Side-chain replacements in a minibinder against a bacterial PTS EIIA domain

We began with an 84-residue, four-helix minibinder that had no well-defined position on its target, a bacterial PTS EIIA type-2 domain-containing protein. Every structure and every change in binding was computed, and none was measured.

The target sequence was: MKLGDLLKENALIPNLSAHDKKGVLVEFAERAQAINPVLKKETVFQILHNREDLGSTAVGNGVAIPHGKVPGLDSIIAIFGRSEEGIDFQAHDEKPTHLFFVLLAPESAIGNHLQALARLSRLLKESHIREKLVNCPQEELYDFLLAEDEKI

The starting design was: DEEEERFEALMQDLLIVVIFFKSDGVTPEELAKILKRRYPYSSREGIREEAAEIVLEVLDDFDEDESEKERKKEVLKEIIYEAA

A model of the two together, with the target as the first chain:
């Protein structure tokens, strides 16, 4: 699978307004509903919140990958968010999180969900990619993400 | 249910750890401490090894040589053992 299959241009939030973990999850839930009205924001928020309660989805180095399975969803969708100031997402390295990739998956597709997480993790493990994403002008973000995904 | 969600979270964390093993600044030992804090309950070794096997099958879709696969297997064993 390719990132462009998961992430559409209307699923980018280049400047998250939220200042804390709950606010970030609300903002992503609202965008999920805006992208696909079958995704009810209250349901998406609760799914993401419940997953964070099992342990933070912050992977360190300023990155988090909040995720969950949504009943009734037909395919995996991704939503990208960026916070210039950074959000406390309880990362193990105690650094603020600046880059967020939310993955919402169909309830019955654990293998496809794991493959999507693997692809995102491979993209984001490279420090030069993370640095570029933090500093990249918002109008260049989508093309940059797709171009880097093609290289892996 | 809650046990299934914890198993899925374990698989997801193992996958992320294995991929980030090559990333700057995070060692297998630090990742094992993180997993131990998240999964302090006594989940059986069989469940963790089952999760690791599924994660390794997912990673077969990536273009990696055999030495990298062996390193990832060793990291997974260490993390599973330390998290117990």
């Amino acid at each position: 699978m390719k990132l462009g299959d998961l992430l559409k241009e209307n699923a980018l939030i280049p400047n998250l307004s939220a200042h804390d973990k709950k606010g970030v999850l609300v903002e992503f839930a609202e965008r999920a509903q805006a992208i696909n009205p079958v995704l009810k924001k209250e349901t998406v928020f609760q799914i993401l919140h419940n997953r964070e309660d099992l342990g933070s989805t912050a992977v360190g180095n300023g990155v988090a990958i909040p995720h969950g399975k949504v009943p009734g969803l037909d395919s995996i969708i991704a939503i990208f968010g960026r916070s210039e100031e950074g959000i406390d997402f309880q990362a193990h390295d105690e650094k603020p999180t600046h880059l967020f990739f939310v993955l919402l998956a169909p309830e019955s597709a654990i293998g496809n969900h794991l493959q999507a997480l693997a692809r995102l993790s491979r993209l984001l493990k490279e420090s030069h990619i993370r640095e570029k994403l933090v500093n990249c002008p918002q109008e260049e973000l989508y093309d940059f993400l797709l171009a880097e995904d093609e290289k892996i | 249910d809650e046990e299934e969600e914890r198993f899925e979270a374990l698989m997801q964390d193992l996958l992320i750890v294995v991929i980030f093993f090559k990333s700057d600044g995070v060692t297998p030992e630090e990742l094992a401490k993180i997993l131990k804090r998240r999964y302090p309950y006594s989940s059986r070794e069989g469940i963790r090894e089952e999760a690791a096997e599924i994660v390794l099958e997912v990673l077969d879709d990536f273009d990696e040589d055999e030495s990298e696969k062996e390193r990832k297997k060793e990291v997974l064993k260490e993390i599973i053992y330390e998290a117990a």

All replacements were in the binder, and each variant was made from the best design so far and compared with it.

1. The predicted effect of E8K on binding was negative. This reversed a charge on the first helix, but neither version had a reliable placement, so no contact could explain the result.

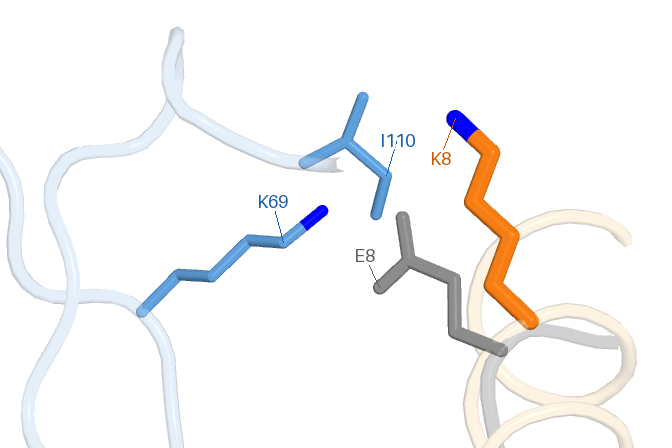
E8K near target K69 and I110, with the old side chain gray, the new one orange and target residues blue. These views use one predicted model apiece and draw its polar contacts as dashes; some don't hold up in repeat predictions, and the text doesn't count them.

2. With E5D+L15P, the binder was predicted to underperform the starting design. Its position remained uncertain. Proline may have disrupted the first helix, although its effect was not separated from that of the shorter acid.

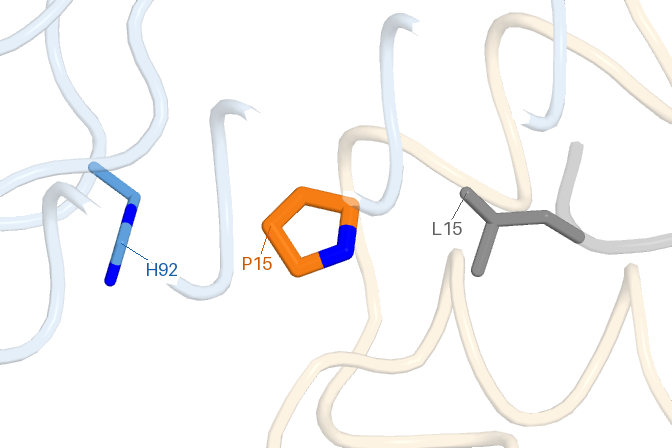
L15P with target H92.

3. R38K+V58F made modelled binding weaker. The pair kept a positive charge on the second helix and added bulk to the third. Without a credible complex, we could not single out either replacement.

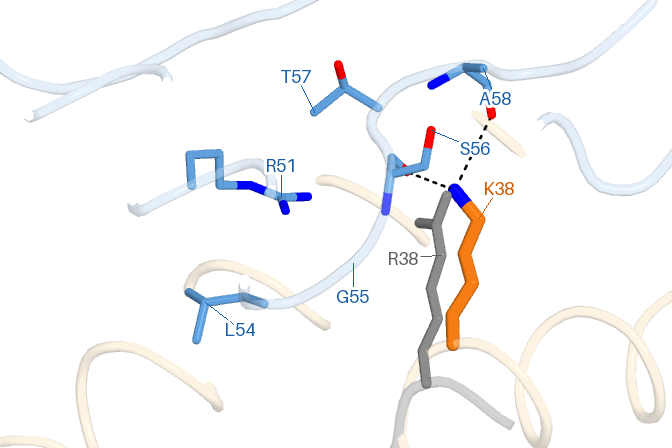
R38K with target R51, L54, G55 and S56.

4. The computed effect of F20V was negative. An aromatic ring on the first helix became a small, branched side chain. Contacts were unresolved, but the result suggested that size or aromatic character mattered here.

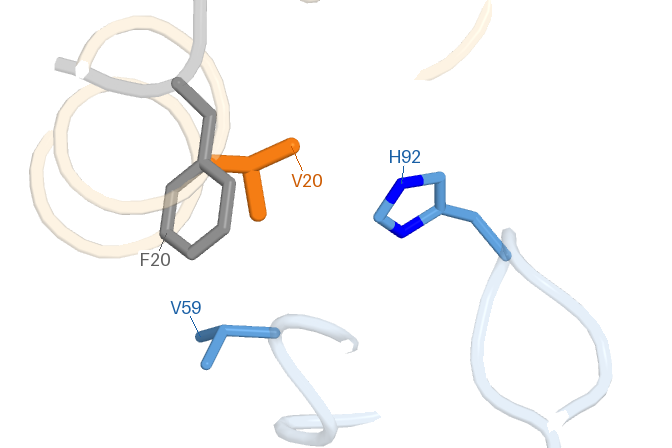
F20V with target V59 and H92.

5. The I19V+F20M variant fell behind the starting design in the predictions. Both first-helix positions stayed hydrophobic, with one smaller and the other more flexible. The binder still found no settled position, leaving the cause open.

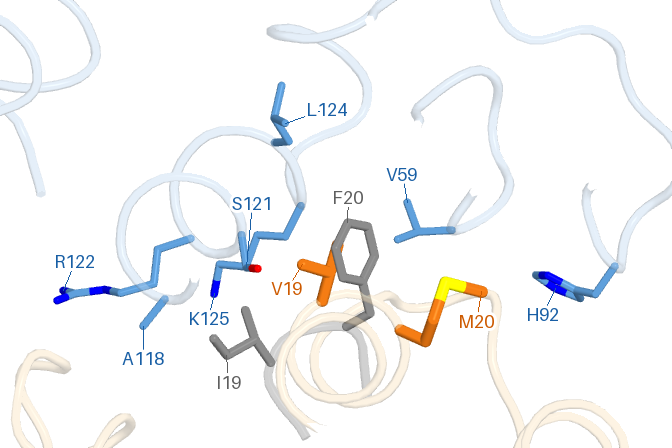
I19V+F20M with target V59, A118, S121, R122, L124 and K125.

6. F20A+V58S weakened predicted binding, so the starting design remained the best design so far. Both replacements removed hydrophobic surface, a plausible cost, though there were no dependable contacts to check that against.

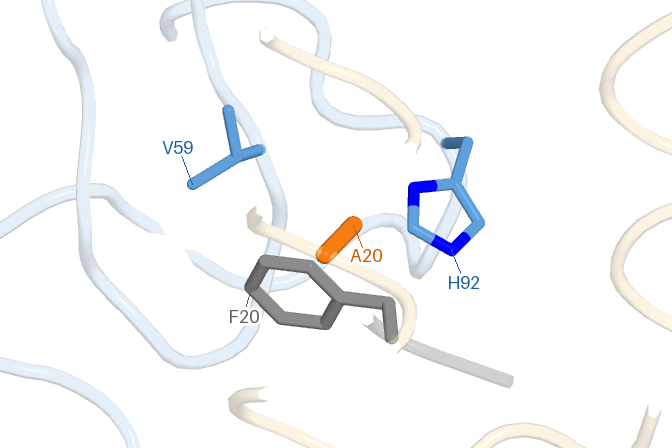
F20A with target V59 and H92.

7. The effect of E29K on predicted binding was positive, and it was carried forward. The binder now took up a defined position, yet the new lysine on its second helix made no lasting contact with the target. The charge reversal may have acted indirectly, through overall electrostatics or the binder's own fold.

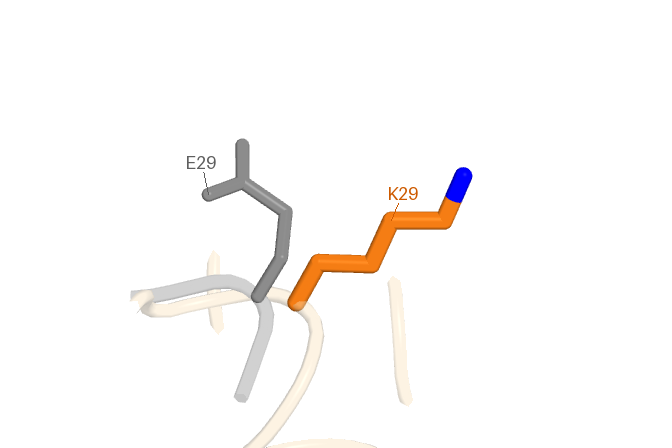
E29K, with no target residue close enough to draw.

8. With F62R, the binder was predicted to underperform the best design so far. The loop phenylalanine had rested against target R119 and R122, and with arginine the placement became uncertain again. A ring can lie along arginine side chains, whereas another positive charge would probably be repelled.

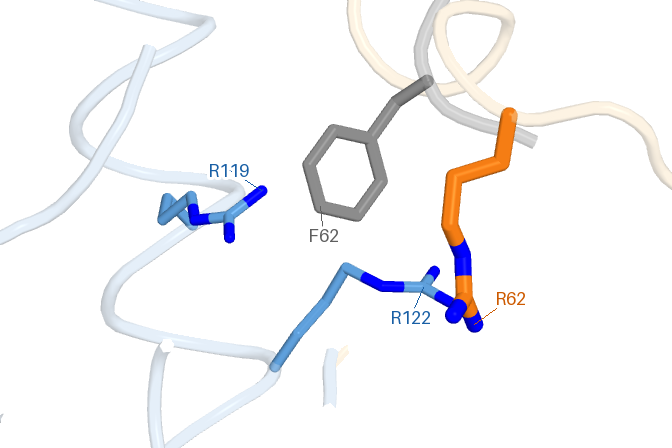
F62R with target R119 and R122.

9. K72Y made modelled binding stronger and was kept. The lysine on the fourth helix had had no consistent target partner, while tyrosine formed a hydrogen bond to target K125. A neutral hydroxyl presumably suited that positive neighbor better. The gain came despite lost packing between binder L15, V58 and F62 and target L117, Q115 and R119, respectively.

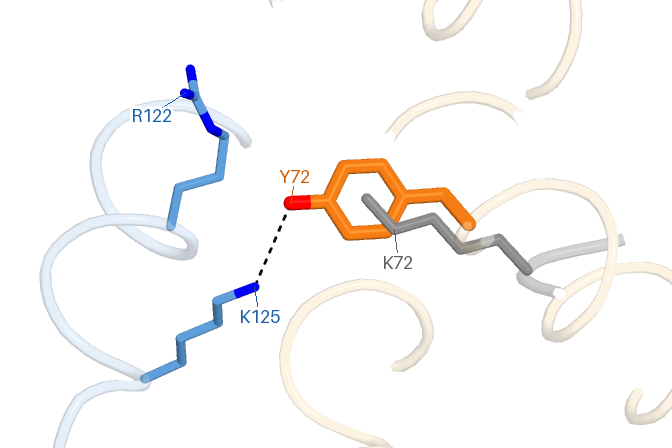
K72Y with target R122 and K125.

10. K77R had a positive computed effect and was also retained. Neither side chain at this fourth-helix position engaged the target steadily. Elsewhere, binder D63 gained a backbone hydrogen bond to target R122, so the benefit may have come from a shift in that loop.

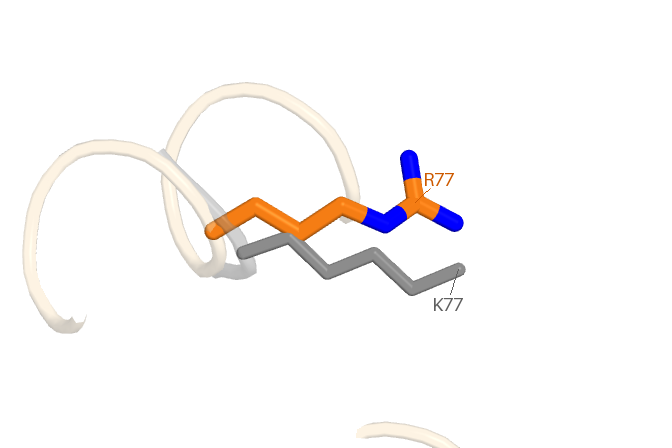
K77R, with no target residue within drawing range.

11. The E8L+I19K variant was predicted to fall far below the best design so far. On the first helix, binder E8 had formed a salt bridge with target K69 and touched I110, while binder I19 had nestled against target A118, S121 and R122. The variant had no reliable placement. Removing the acid could have hurt, as could pushing a lysine toward an arginine.

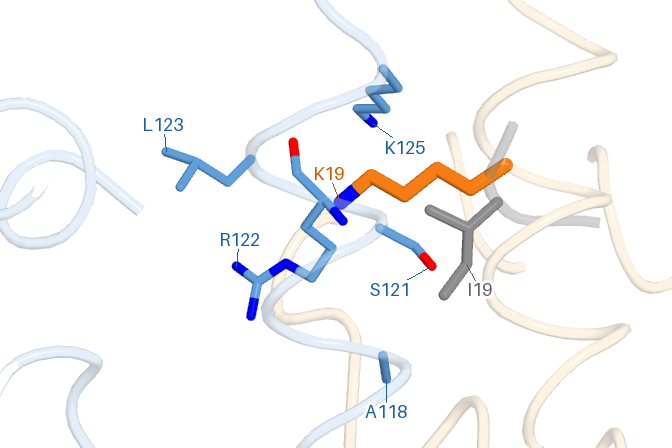
I19K with target A118, S121, R122 and K125.

12. Q12E+F20Y made predicted binding far stronger, and both first-helix replacements were kept. Like glutamine, binder E12 hydrogen-bonded to target H67 and lay against L117, but it added a salt bridge to target R51 and a hydrogen bond to H113. Binder Y20 preserved the ring's packing against target V59, S121, L124 and K125, lost that with V63, and hydrogen-bonded to the G60 backbone. Binder A9, V58 and F62 also gained contacts with target L54, Q115 and R119, respectively. Each replacement added polar bonding with little change of shape, so either or both could explain the gain.

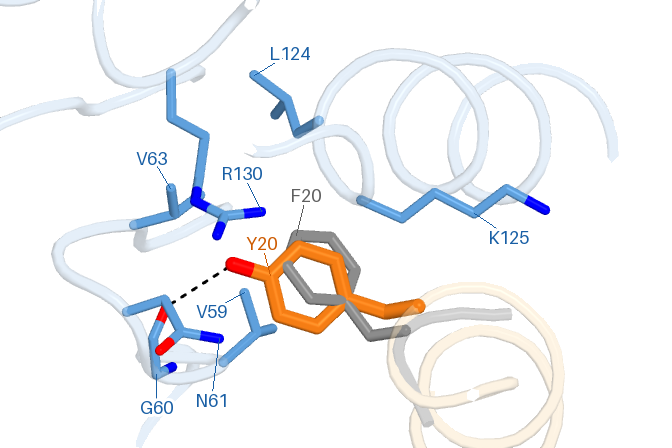
F20Y with target V59, G60, V63, L124 and K125.

13. The modelled effect of Y20F+E64I was negative. Phenylalanine kept the ring's packing but lost the hydrogen bond to target G60. In the loop, isoleucine still touched target R122 but could not replace the glutamate's salt bridge. Nearby contacts rearranged, and new salt bridges from binder E68 to target R122 and K125 apparently did not compensate.

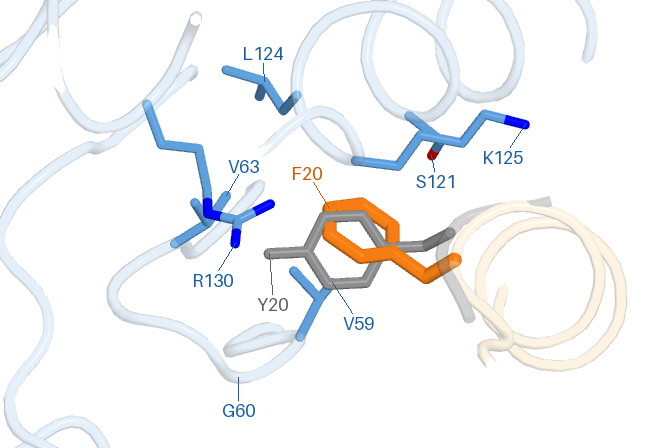
Y20F with target V59, G60, S121, L124 and K125.

14. With Y20Q alone, the binder was predicted to underperform the best design so far by a wide margin. Tyrosine had bridged the target's V59 loop and its helix at L124, and without it the complex was poorly defined. Glutamine can also form hydrogen bonds, so polarity seemed insufficient without the ring.

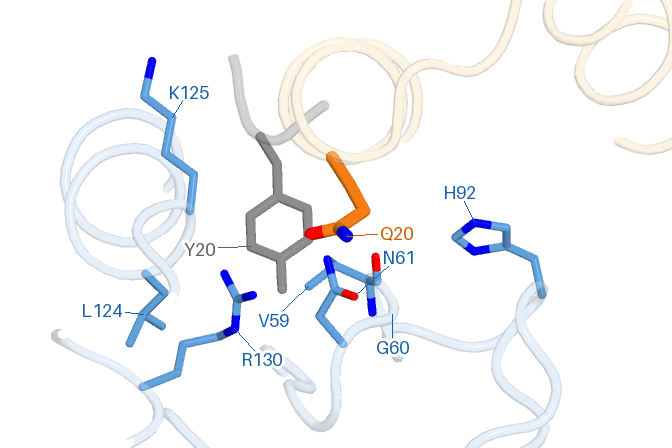
Y20Q with target V59, G60, L124 and K125.

15. M11L+L15Q made computed binding far weaker. On the first helix, binder M11 had only grazed target L114, while binder L15 had sat against target L114 and A118. The variant no longer docked convincingly. A polar amide on that nonpolar patch was the likelier cause, though it was not tested alone.

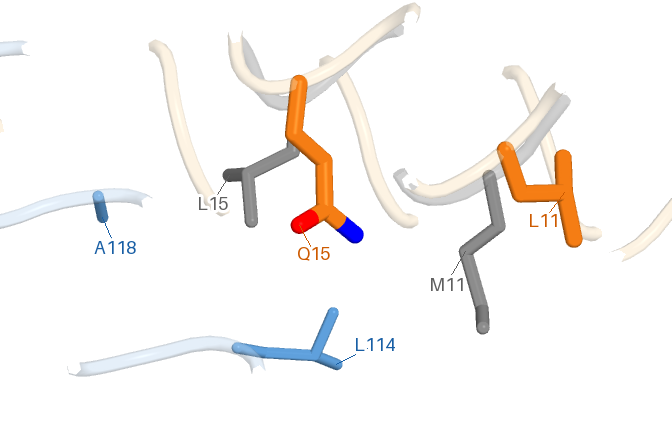
M11L+L15Q with target L114 and A118.

16. The effect of E64S on predicted binding was negative. The loop glutamate had both leaned on target R122 and paired with its charge, and the short serine did neither. Binder D63 also lost a salt bridge to target R119, and binder Y20 its contact with target S121. This single replacement supported the value of an acid beside those arginines.

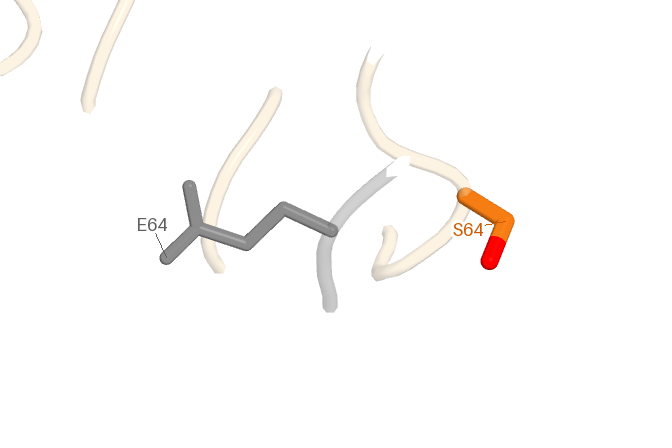
E64S, with no target residue near enough to show.

17. In the predictions, Y20V+F21Y trailed far behind the best design so far. Binder F21 had merely brushed target V59, whereas binder Y20 had supplied broad packing and the bond to target G60. No clear placement survived. Losing the ring at position 20 fitted the earlier results, but the added hydroxyl next door may have contributed.

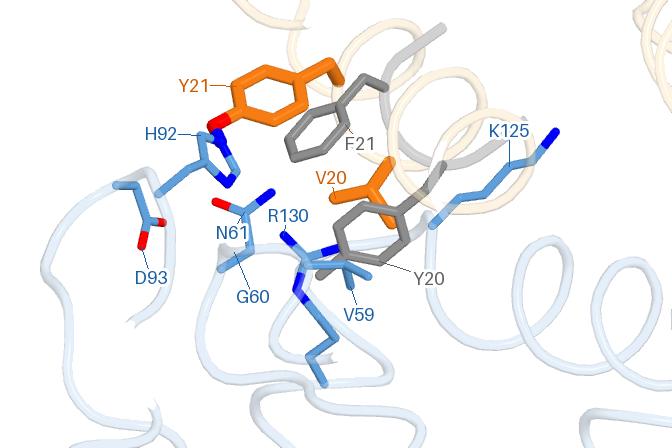
Y20V+F21Y with target V59, G60, H92 and K125.

18. E12Y+E68Q left modelled binding far weaker. Tyrosine spread across target H67, I110, H113, L114 and L117 and kept a hydrogen bond to H113, but lost the salt bridge to R51 and the hydrogen bond to H67. On the fourth helix, E68Q ended a faint contact with target K125, and binder D63 lost its salt bridge to target R119. Extra packing seemed a poor exchange for charge pairing, although two acids had been removed at once.

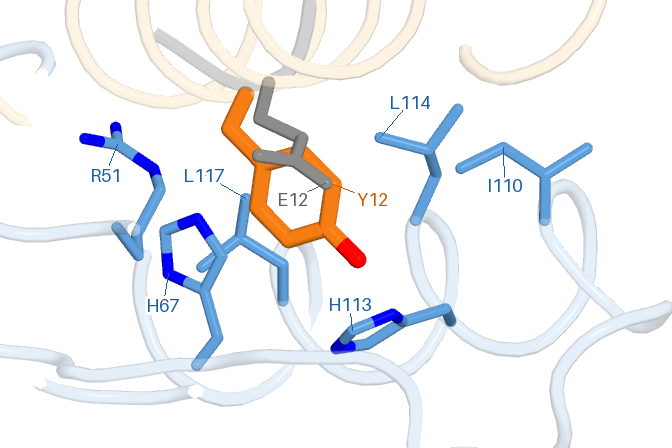
E12Y with target R51, H67, I110, H113, L114 and L117.

19. The predicted effect of K22V+R38K was positive, and both were kept. Binder K22, in a loop, had made no steady contact, whereas valine settled against target K125, perhaps also relieving repulsion between lysines. On the second helix, binder K38 preserved the hydrogen bond to the target's S56 backbone and added packing against G55. Binder D13 lost a salt bridge to target R51, and binder Y20 its contact with target S121. Neither replacement had been tried alone, so the credit stayed with the pair.

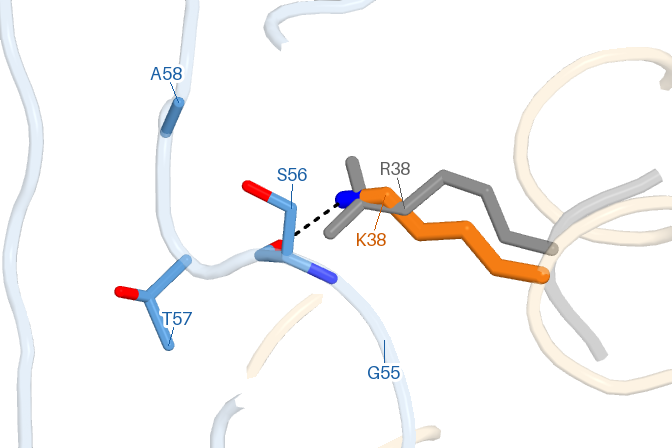
R38K with target G55, S56, T57 and A58.

The best design overall carried Q12E+F20Y+K22V+E29K+R38K+K72Y+K77R. It was predicted to bind far better than the starting design, with a confidently modelled interface.

Its sequence was: DEEEERFEALMEDLLIVVIYFVSDGVTPKELAKILKRKYPYSSREGIREEAAEIVLEVLDDFDEDESEKERYKEVLREIIYEAA

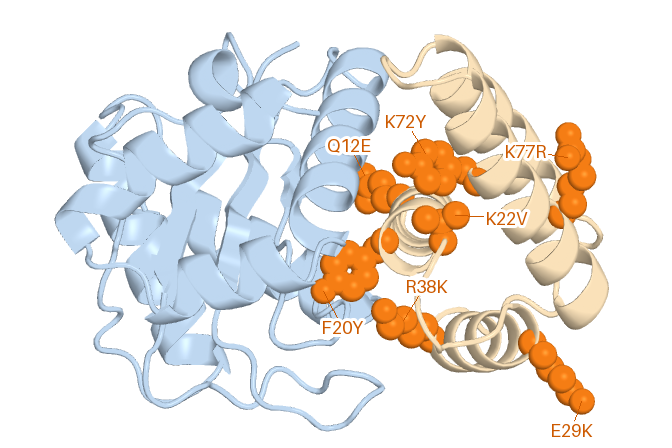
The whole final complex, with the target pale blue, the binder pale orange and side chains that differ from the start as orange spheres.

So what did this target want from a binder? The predictions favored an interface carried by the first helix, with acids at binder positions 8 and 12: one for target K69, the other for target R51, H67 and H113. Hydrophobic binder residues L15, I16 and I19 covered target L114, L117, A118 and V59. Position 20 did best with an aromatic ring, and tyrosine also reached the target's G60 backbone.

Around that core, the predictions favored acidic or neutral partners for the target's positive stretch of R119, R122 and K125. These were a ring at binder position 62, glutamate at 64, tyrosine at 72 and, less certainly, valine at 22. Binder K29 and R77 helped in the models without steady target contacts.

The predictions argued against giving up the ring at position 20, putting a positive charge at 62 or removing the acid at 64. With less certainty, because those replacements came in pairs, they also argued against losing the acids at 8 and 12, placing proline or a polar side chain at 15, and introducing lysine at 19.